# Fitting a nanobody to the strands and loops of CEE42_14275

A protein surface that mixes hydrophobic side chains, lysines and exposed backbone poses a chemical problem: a binder must cover the nonpolar groups while compensating the polar ones for the water they lose. The site considered here, on UPF0235 protein CEE42_14275 from Candidatus Lokiarchaeota, spreads such a mixture across β-strands and neighbouring loops.

Target sequence: MDFIKIKSNNLYLLGIRVKTNSKKREILRCSETDYNLTILLRSKPIQNKANRELLNLIKKKLKVSSDQVQIIAGLKKADKILQVSFSENIVESDIINRIFN

Starting nanobody: QVQLQESGGGLVQAGGSLRLSCAASGNIFSSYAMGWYRQAPGKEREFVAGIHDDSINYADSVKGRFTISRDNAKNTVYLQMNSLKPEDTAVYYCAAILLRTKDMYWGQGTQVTVSS

The predicted pose of the binder on its target:
């Protein structure tokens, strides 16, 4: 999945495209070649609220704490790069399973 | 391919300051996010700070003490490190992340040693 990039045994980058002001929170399906996973958020396009909703969703899905997830690019844009640090080594397939299930 | 060269590391007493520089050999601003990472002996490499046009983020452990910045004319990224602590001792790496693919390019690192 091209939206996920491994950087070390416990460090991953996620490409995320955010759509705000949605009727429901939803993680959309993506192709294996998409560089971004599209996520629908209920928050209005006030960036601090949408960013907080996104980070809360990702940390809950990946079972990590708040200090383990950061937005490292695109803080004010729809297309973002998130960095996730895991306390233990994790493989890409586990990340995919946590996100979509 | 972007090449990165860090400088400015050294030995400093606790409470002191250092400024790291990362010179890039290519145009880094439109296509890359830039960051600083660090690795202490026996530990994993950890995020310190990142900068891209509209995004600046810090690790919680350095927030309020470290400041990332860049000079577009010099194609250089900086890390101003204030109120240094012994736990800040590490090799500091500059990184460039290609926004489209998330490919990551590293500098060779610069040693920072904080003595008590």
């Amino acid at each position: 999945m091209d939206f996920i990039k491994i950087k070390s045994n416990n460090l991953y980058l996620l490409g995320i495209r955010v759509k705000t002001n949605s009727k429901k929170r939803e993680i959309l399906r993506c192709s294996e070649t998409d560089y971004n996973l599209t996520i629908l958020l209920r928050s209005k396009p006030i960036q601090n609220k949408a960013n907080r909703e996104l980070l809360n969703l990702i940390k809950k899905k990946l079972k990590v704490s708040s200090d383990q997830v950061q937005i490292i690019a695109g803080l004010k844009k729809a297309d973002k790069i998130l960095q996730v640090s895991f306390s233990e080594n994790i493989v890409e397939s586990d990340i995919i399973n946590r996100i979509f299930n | 391919q972007v090449q990165l060269q860090e400088s400015g590391g050294g030995l400093v007493q606790a409470g002191g300051s250092l400024r790291l520089s990362c010179a890039a050999s290519g145009n880094i601003f439109s296509s890359y996010a830039m960051g600083w990472y660090r690795q202490a002996p026996g530990k994993e490499r950890e995020f310190v700070a990142g900068i891209h046009d509209d995004s600046i983020n810090y690790a919680d452990s350095v927030k309020g003490r470290f400041t990332i910045s860049r000079d577009n004319a010099k194609n250089t990224v900086y890390l101003q490190m204030n109120s240094l602590k012994p736990e800040d001792t590490a090799v500091y790496y500059c990184a460039a992340i290609l926004l489209r693919t998330k490919d990551m390019y590293w500098g060779q690192g610069t040693q920072v040693t904080v003595s008590s």

All structures and outcomes here are computational predictions, with no binding measurements behind them. Residues are numbered sequentially along each chain, without an antibody numbering scheme.

At the start, the binder's framework residues Tyr37 and Phe47 lie against target Gln83, with Phe47 also covering Gln70 and Ile72. Its CDR2 loop meets the target from Ile71 to Lys76. In CDR3, Lys102 rests on a target patch that includes Leu13 and Ile81, and Asp103 forms a salt bridge with target Lys5. Each mutant is compared with the parent sequence, the best design so far.

## 1. Arg100→Lys/Thr101→Asn

The CDR3 edits Arg100→Lys/Thr101→Asn leave the ranking essentially unchanged. Lysine keeps the positive charge and, like arginine, only grazes target Tyr35, while asparagine takes over threonine's packing against that ring. Neither edit is kept.

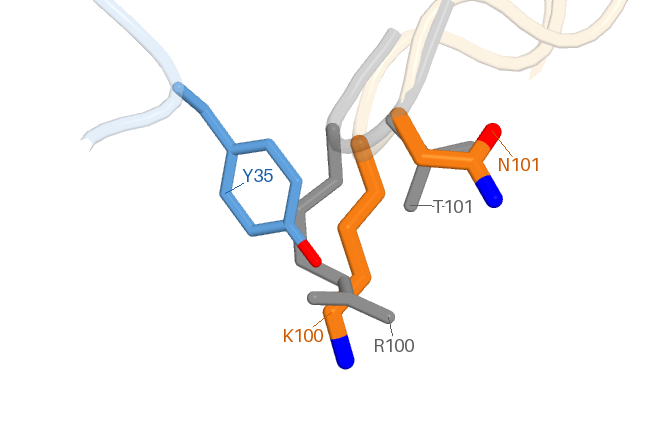
Arg100→Lys/Thr101→Asn beside target Tyr35, with old side chains gray, new ones orange and target residues blue. In every panel, a dashed line is a polar contact in that particular model; the text counts only contacts that most of the models share.

## 2. Asp54→Asn

With Asp54→Asn in CDR2, the mutant ranks about level with the parent sequence, which is retained. The neutral amide gives up aspartate's contact with target Lys76, while binder His52 gains a hydrogen bond to the backbone of target Gly74. The two changes may offset each other.

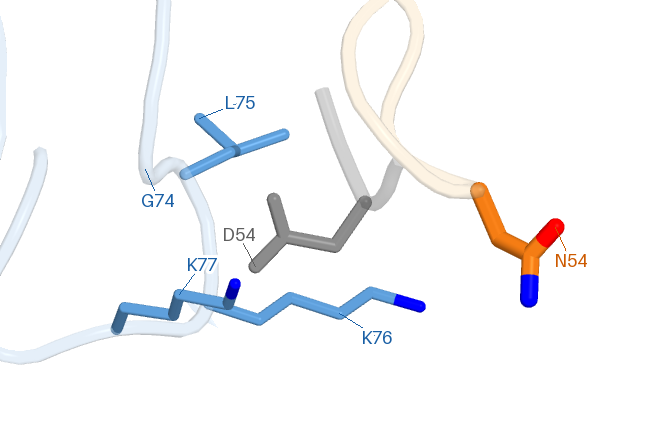
Asp54→Asn beside the target loop from Gly74 to Lys77.

## 3. Asn57→Val

Asn57→Val in CDR2 makes the modelled interaction stronger. A hydrogen bond to the backbone of target Ile71 gives way to packing against target Leu75, and binder His52 and Lys102 gain hydrogen bonds to target Gly74 and Asn36, respectively. Covering a leucine with a small hydrophobic group plausibly costs less desolvation than burying an amide. Val57 is carried forward.

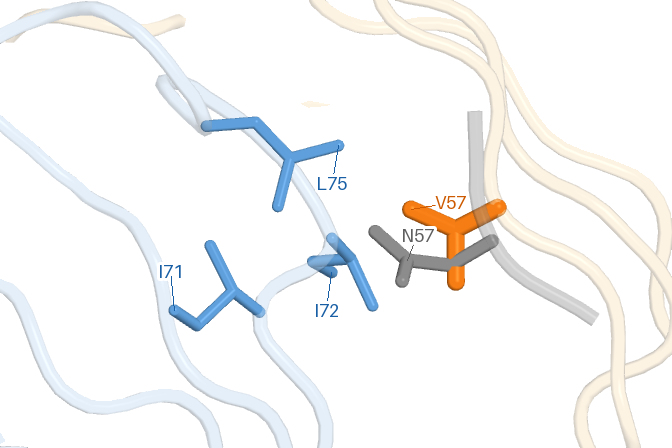
Asn57→Val with target Ile71, Ile72 and Leu75.

## 4. Met104→Arg

The CDR3 mutant Met104→Arg ranks lower and is set aside. Arginine lies against target Lys7 as methionine does, and adds hydrogen bonds to the target backbone at Ile6 and Lys7. However, binder Val57 loses target Leu75, and binder Lys102 loses its bond to target Asn36. These losses may outweigh the local gain.

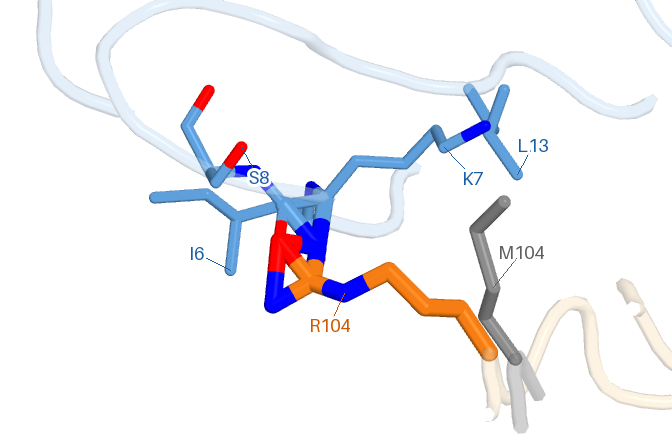
Met104→Arg with target Ile6, Lys7, Ser8 and Leu13.

## 5. Ser55→Asp/Ile97→Val

After Ser55→Asp/Ile97→Val, the modelled interaction gets stronger. In CDR2, serine simply rests against target Leu75, whereas aspartate hydrogen-bonds to the backbone of Gly74, Leu75 and Lys76. A carboxylate is well suited to accepting bonds from successive backbone NH groups. In CDR3, the shorter Val97 largely withdraws from target Leu13, and Arg100 settles against target Tyr35. Both edits join the parent sequence, their separate contributions unresolved.

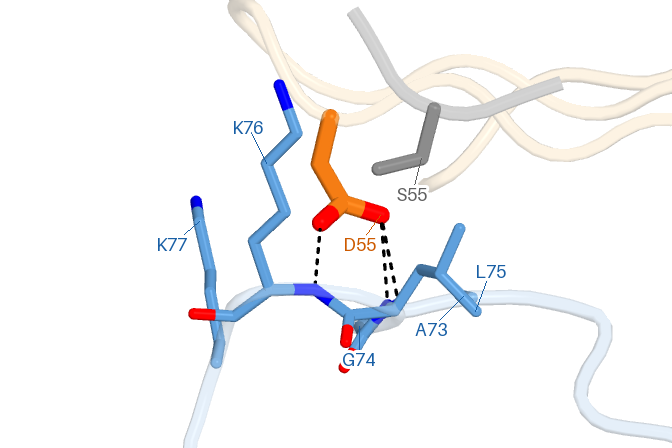
Ser55→Asp beside target Ala73 through Lys77.

## 6. Asp55→Asn/Val57→Ile

Asp55→Asn/Val57→Ile weakens the modelled interaction. Asparagine still touches target Leu75 but, despite its similar shape, makes none of aspartate's backbone bonds. Ile57 contacts target Gln70 and Ile72, where valine contacts Ile72 and Leu75. Either lost charge or added bulk could be responsible.

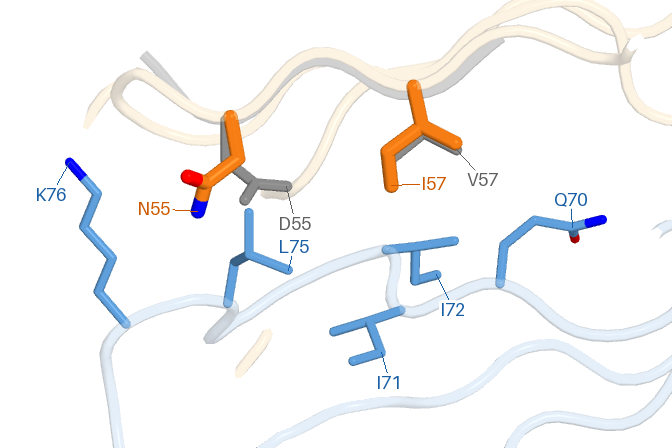
Asp55→Asn/Val57→Ile near target Gln70, Ile72 and Leu75, with the old binder laid onto the new pose.

## 7. Asp54→Leu/Asp55→Ser

The adjacent CDR2 edits Asp54→Leu/Asp55→Ser lower the ranking. Asp54 only brushes target Lys76, and leucine finds no lasting partner. Serine keeps contact with target Leu75 but drops the bonds to the loop backbone, which seems the more consequential loss.

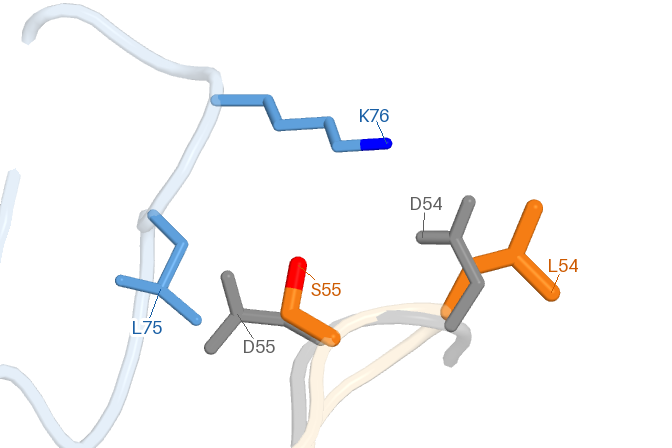
Asp54→Leu/Asp55→Ser near target Leu75 and Lys76, with the old binder superimposed on the new pose.

## 8. Asp55→Asn/Val97→Thr

Asp55→Asn/Val97→Thr ranks below the parent sequence. This time asparagine bonds to the backbone of target Leu75, though not to Gly74 or Lys76. Threonine, like valine, makes only glancing contact. A new salt bridge from binder Asp54 to target Lys76 accompanies the loss of one from binder Asp53 to target Lys77, so it may offer little compensation.

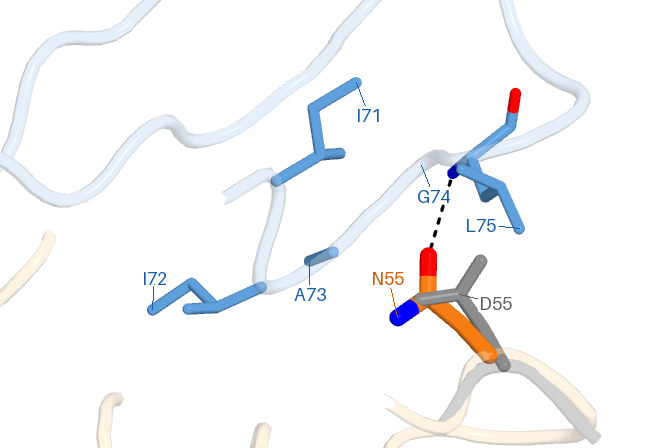
Asp55→Asn near target Ile71 through Leu75, with the old binder laid onto the new pose.

## 9. Leu98→His/Met104→Arg

The CDR3 pair Leu98→His/Met104→Arg ranks higher and enters the parent sequence. Histidine just reaches target Ile81, where leucine has no stable contact. Arg104 keeps the packing on target Lys7 and hydrogen-bonds to target Gln83, which binder Tyr37 releases. Arginine alone ranks lower in mutant 4, so its value appears to depend on context: His98, the intervening edits at 55 and 97, or both.

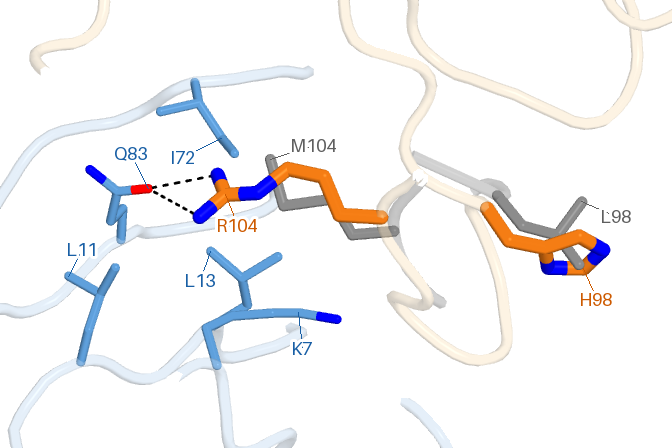
Leu98→His/Met104→Arg with target Lys7, Leu13 and Gln83.

## 10. Asp55→Gly/Arg100→Ile

With Asp55→Gly/Arg100→Ile, the modelled interaction gets much weaker. Glycine has no side chain to bond to the target loop, and isoleucine scarcely reaches target Tyr35, against which arginine packs. Loosening CDR2 and CDR3 together may explain the size of the drop.

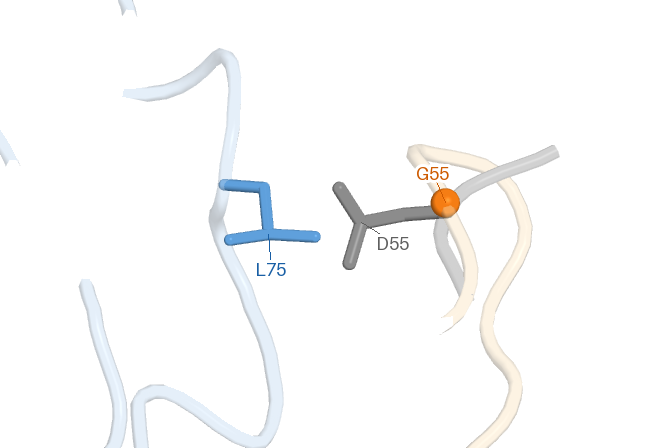
Asp55→Gly near target Leu75, with the old binder superimposed on the new pose.

## 11. Lys102→Trp/Asp103→Phe

Lys102→Trp/Asp103→Phe in CDR3 ranks far lower. Tryptophan retains contact with target Lys5 and Ile81, but lacks lysine's packing on Leu13 and its bond to the Tyr35 backbone. Phenylalanine cannot replace the salt bridge to target Lys5. Aromatic bulk seems a poor substitute for these polar pairings.

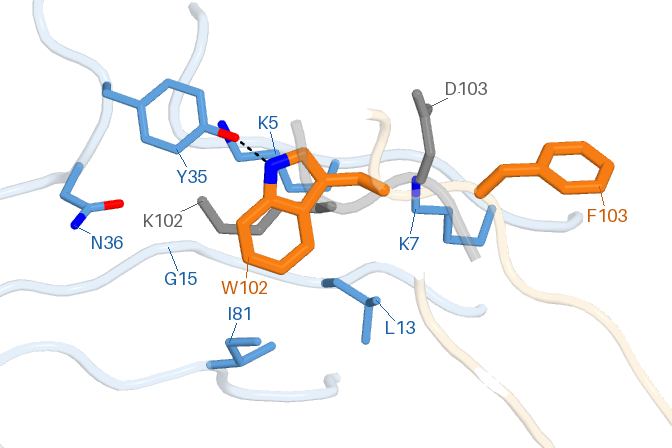
Lys102→Trp/Asp103→Phe with target Lys5, Lys7, Leu13, Tyr35 and Ile81.

## 12. Leu99→Val

Leu99→Val makes no appreciable difference to the ranking and is not adopted. Both side chains merely skim target Ile81, suggesting that this CDR3 position is peripheral.

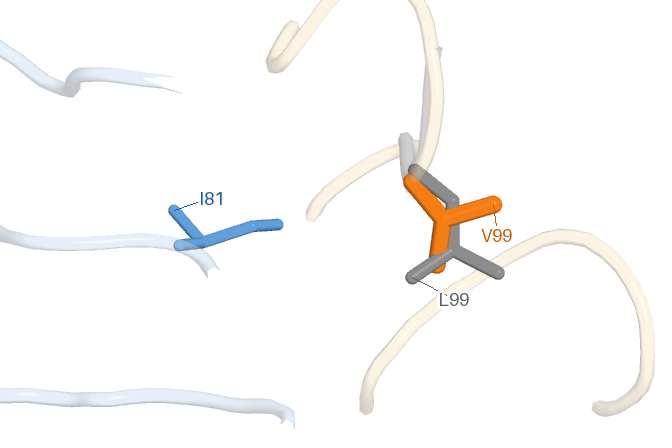
Leu99→Val beside target Ile81.

## 13. Ile56→Phe/Arg100→Tyr

Ile56→Phe/Arg100→Tyr gives a weaker modelled interaction. Position 56 in CDR2 remains at the fringe of target Leu75, and tyrosine lies against target Tyr35 as arginine does. The contacts do not explain this result.

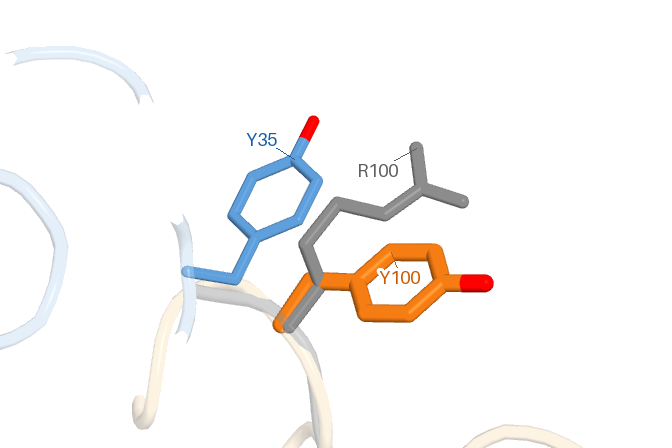
Arg100→Tyr beside target Tyr35.

## 14. Leu99→Glu/Lys102→Phe

The mutant Leu99→Glu/Lys102→Phe ranks lower. Glutamate, like leucine, hardly engages target Ile81. Phenylalanine covers much the same patch as lysine, but the hydrogen bonds to target Tyr35 and Lys7 disappear. The binder also shifts, and its Asp55 loses target Gly74, suggesting that CDR3 edits can disturb CDR2.

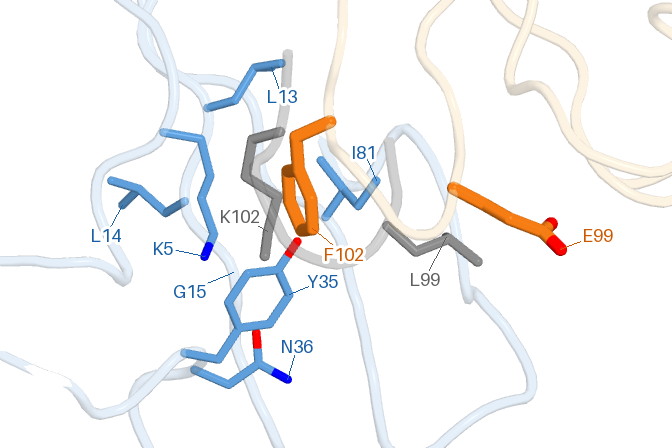
Leu99→Glu/Lys102→Phe with target Lys5, Leu13, Gly15, Tyr35 and Ile81.

## 15. Arg100→Gly

The single edit Arg100→Gly makes the modelled interaction far weaker. Packing against target Tyr35 all but vanishes at this position, although binder Thr101 now contacts the ring. The cause may be lost packing, lost charge or the extra flexibility that glycine gives CDR3.

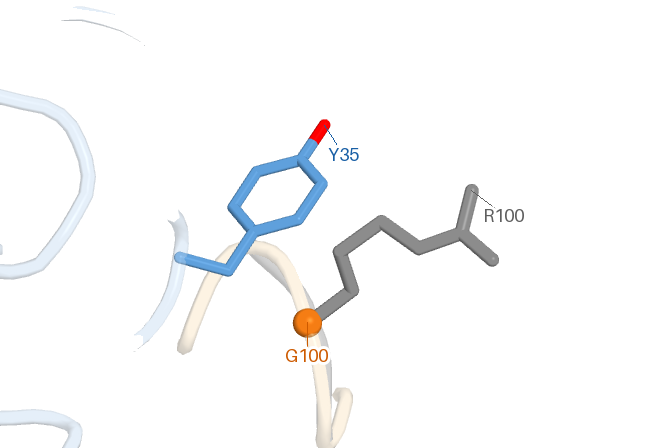
Arg100→Gly beside target Tyr35.

## 16. Asp55→Ser/Lys102→Asn

Asp55→Ser/Lys102→Asn falls far below the parent sequence in rank. The edits remove the carboxylate that bonds to target Gly74 through Lys76 and the long amine that reaches the backbone of target Tyr35. The mutant cannot be placed reliably, so its contacts are unknown.

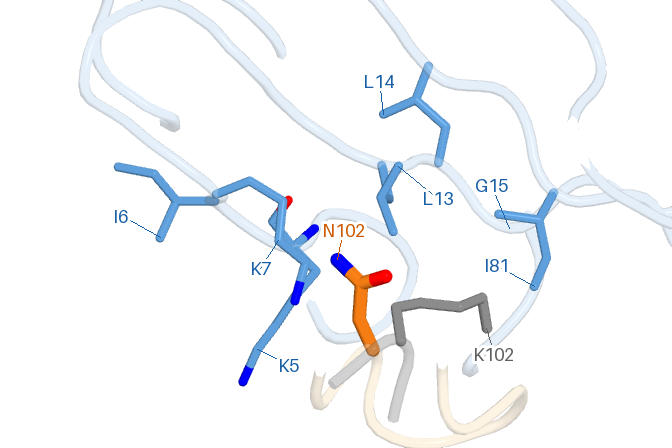
Lys102→Asn near target Lys5, Leu13 and Ile81, with the mutant laid onto the earlier design's pose.

## 17. His52→Lys/Lys102→Phe

His52→Lys/Lys102→Phe ranks much lower. In the parent sequence, His52 of CDR2 grazes target Lys77, so a lysine there might be repelled, while Phe102 lacks the amine that bonds to target Tyr35. Both explanations are tentative because the mutant's pose is uncertain.

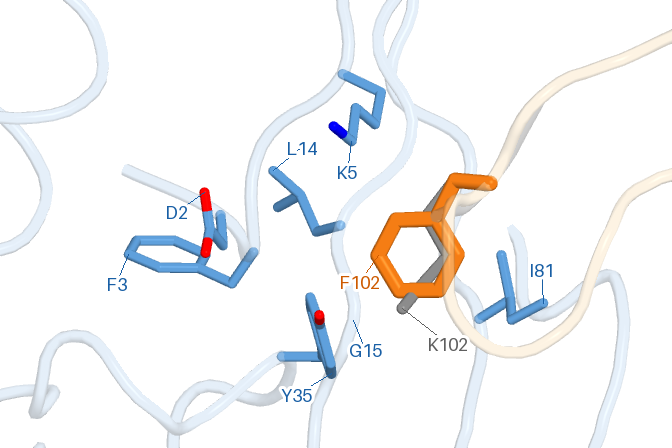
Lys102→Phe with target Phe3, Lys5, Tyr35 and Ile81.

## What this target asks of a binder

The best design is mutant 9, which carries Ser55→Asp/Asn57→Val/Ile97→Val/Leu98→His/Met104→Arg. It ranks far higher than the start, and its interface is predicted with confidence.

Final sequence: QVQLQESGGGLVQAGGSLRLSCAASGNIFSSYAMGWYRQAPGKEREFVAGIHDDDIVYADSVKGRFTISRDNAKNTVYLQMNSLKPEDTAVYYCAAVHLRTKDRYWGQGTQVTVSS

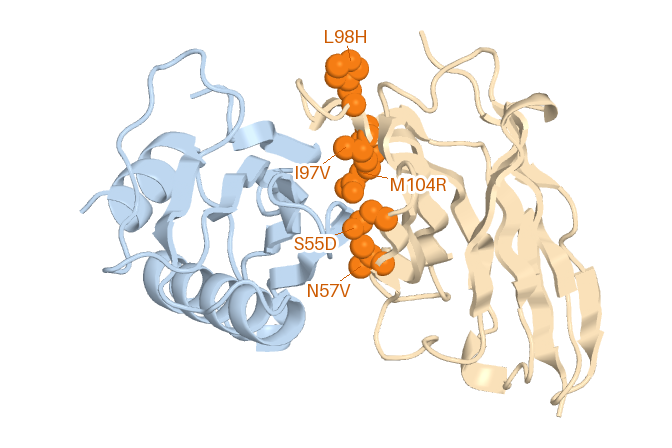
The final complex, with the target pale blue, the binder pale orange and side chains that differ from the start as orange spheres.

In CDR2, the predictions favor aspartate at 55, facing the target backbone from Gly74 to Lys76, and a compact hydrophobic valine at 57, against target Ala73 and Leu75. Framework Phe47, never edited, covers target Gln70 and Ile72.

In CDR3, they favor a long, positively charged side chain at 100 beside target Tyr35, lysine at 102 to cross target Leu13 and Ile81 and bond to the Tyr35 backbone, and aspartate at 103 opposite target Lys5. Arg104, spanning target Lys7 and Gln83, is favored only in the later background that includes His98. Binder positions 54, 99 and 101 tolerate the conservative edits tried.

The predictions argue against glycine at 100, aromatic rings at 102 and 103, and neutral replacements for Asp55. Positions 55, 102 and 103 change only alongside other edits, so their individual importance remains an inference.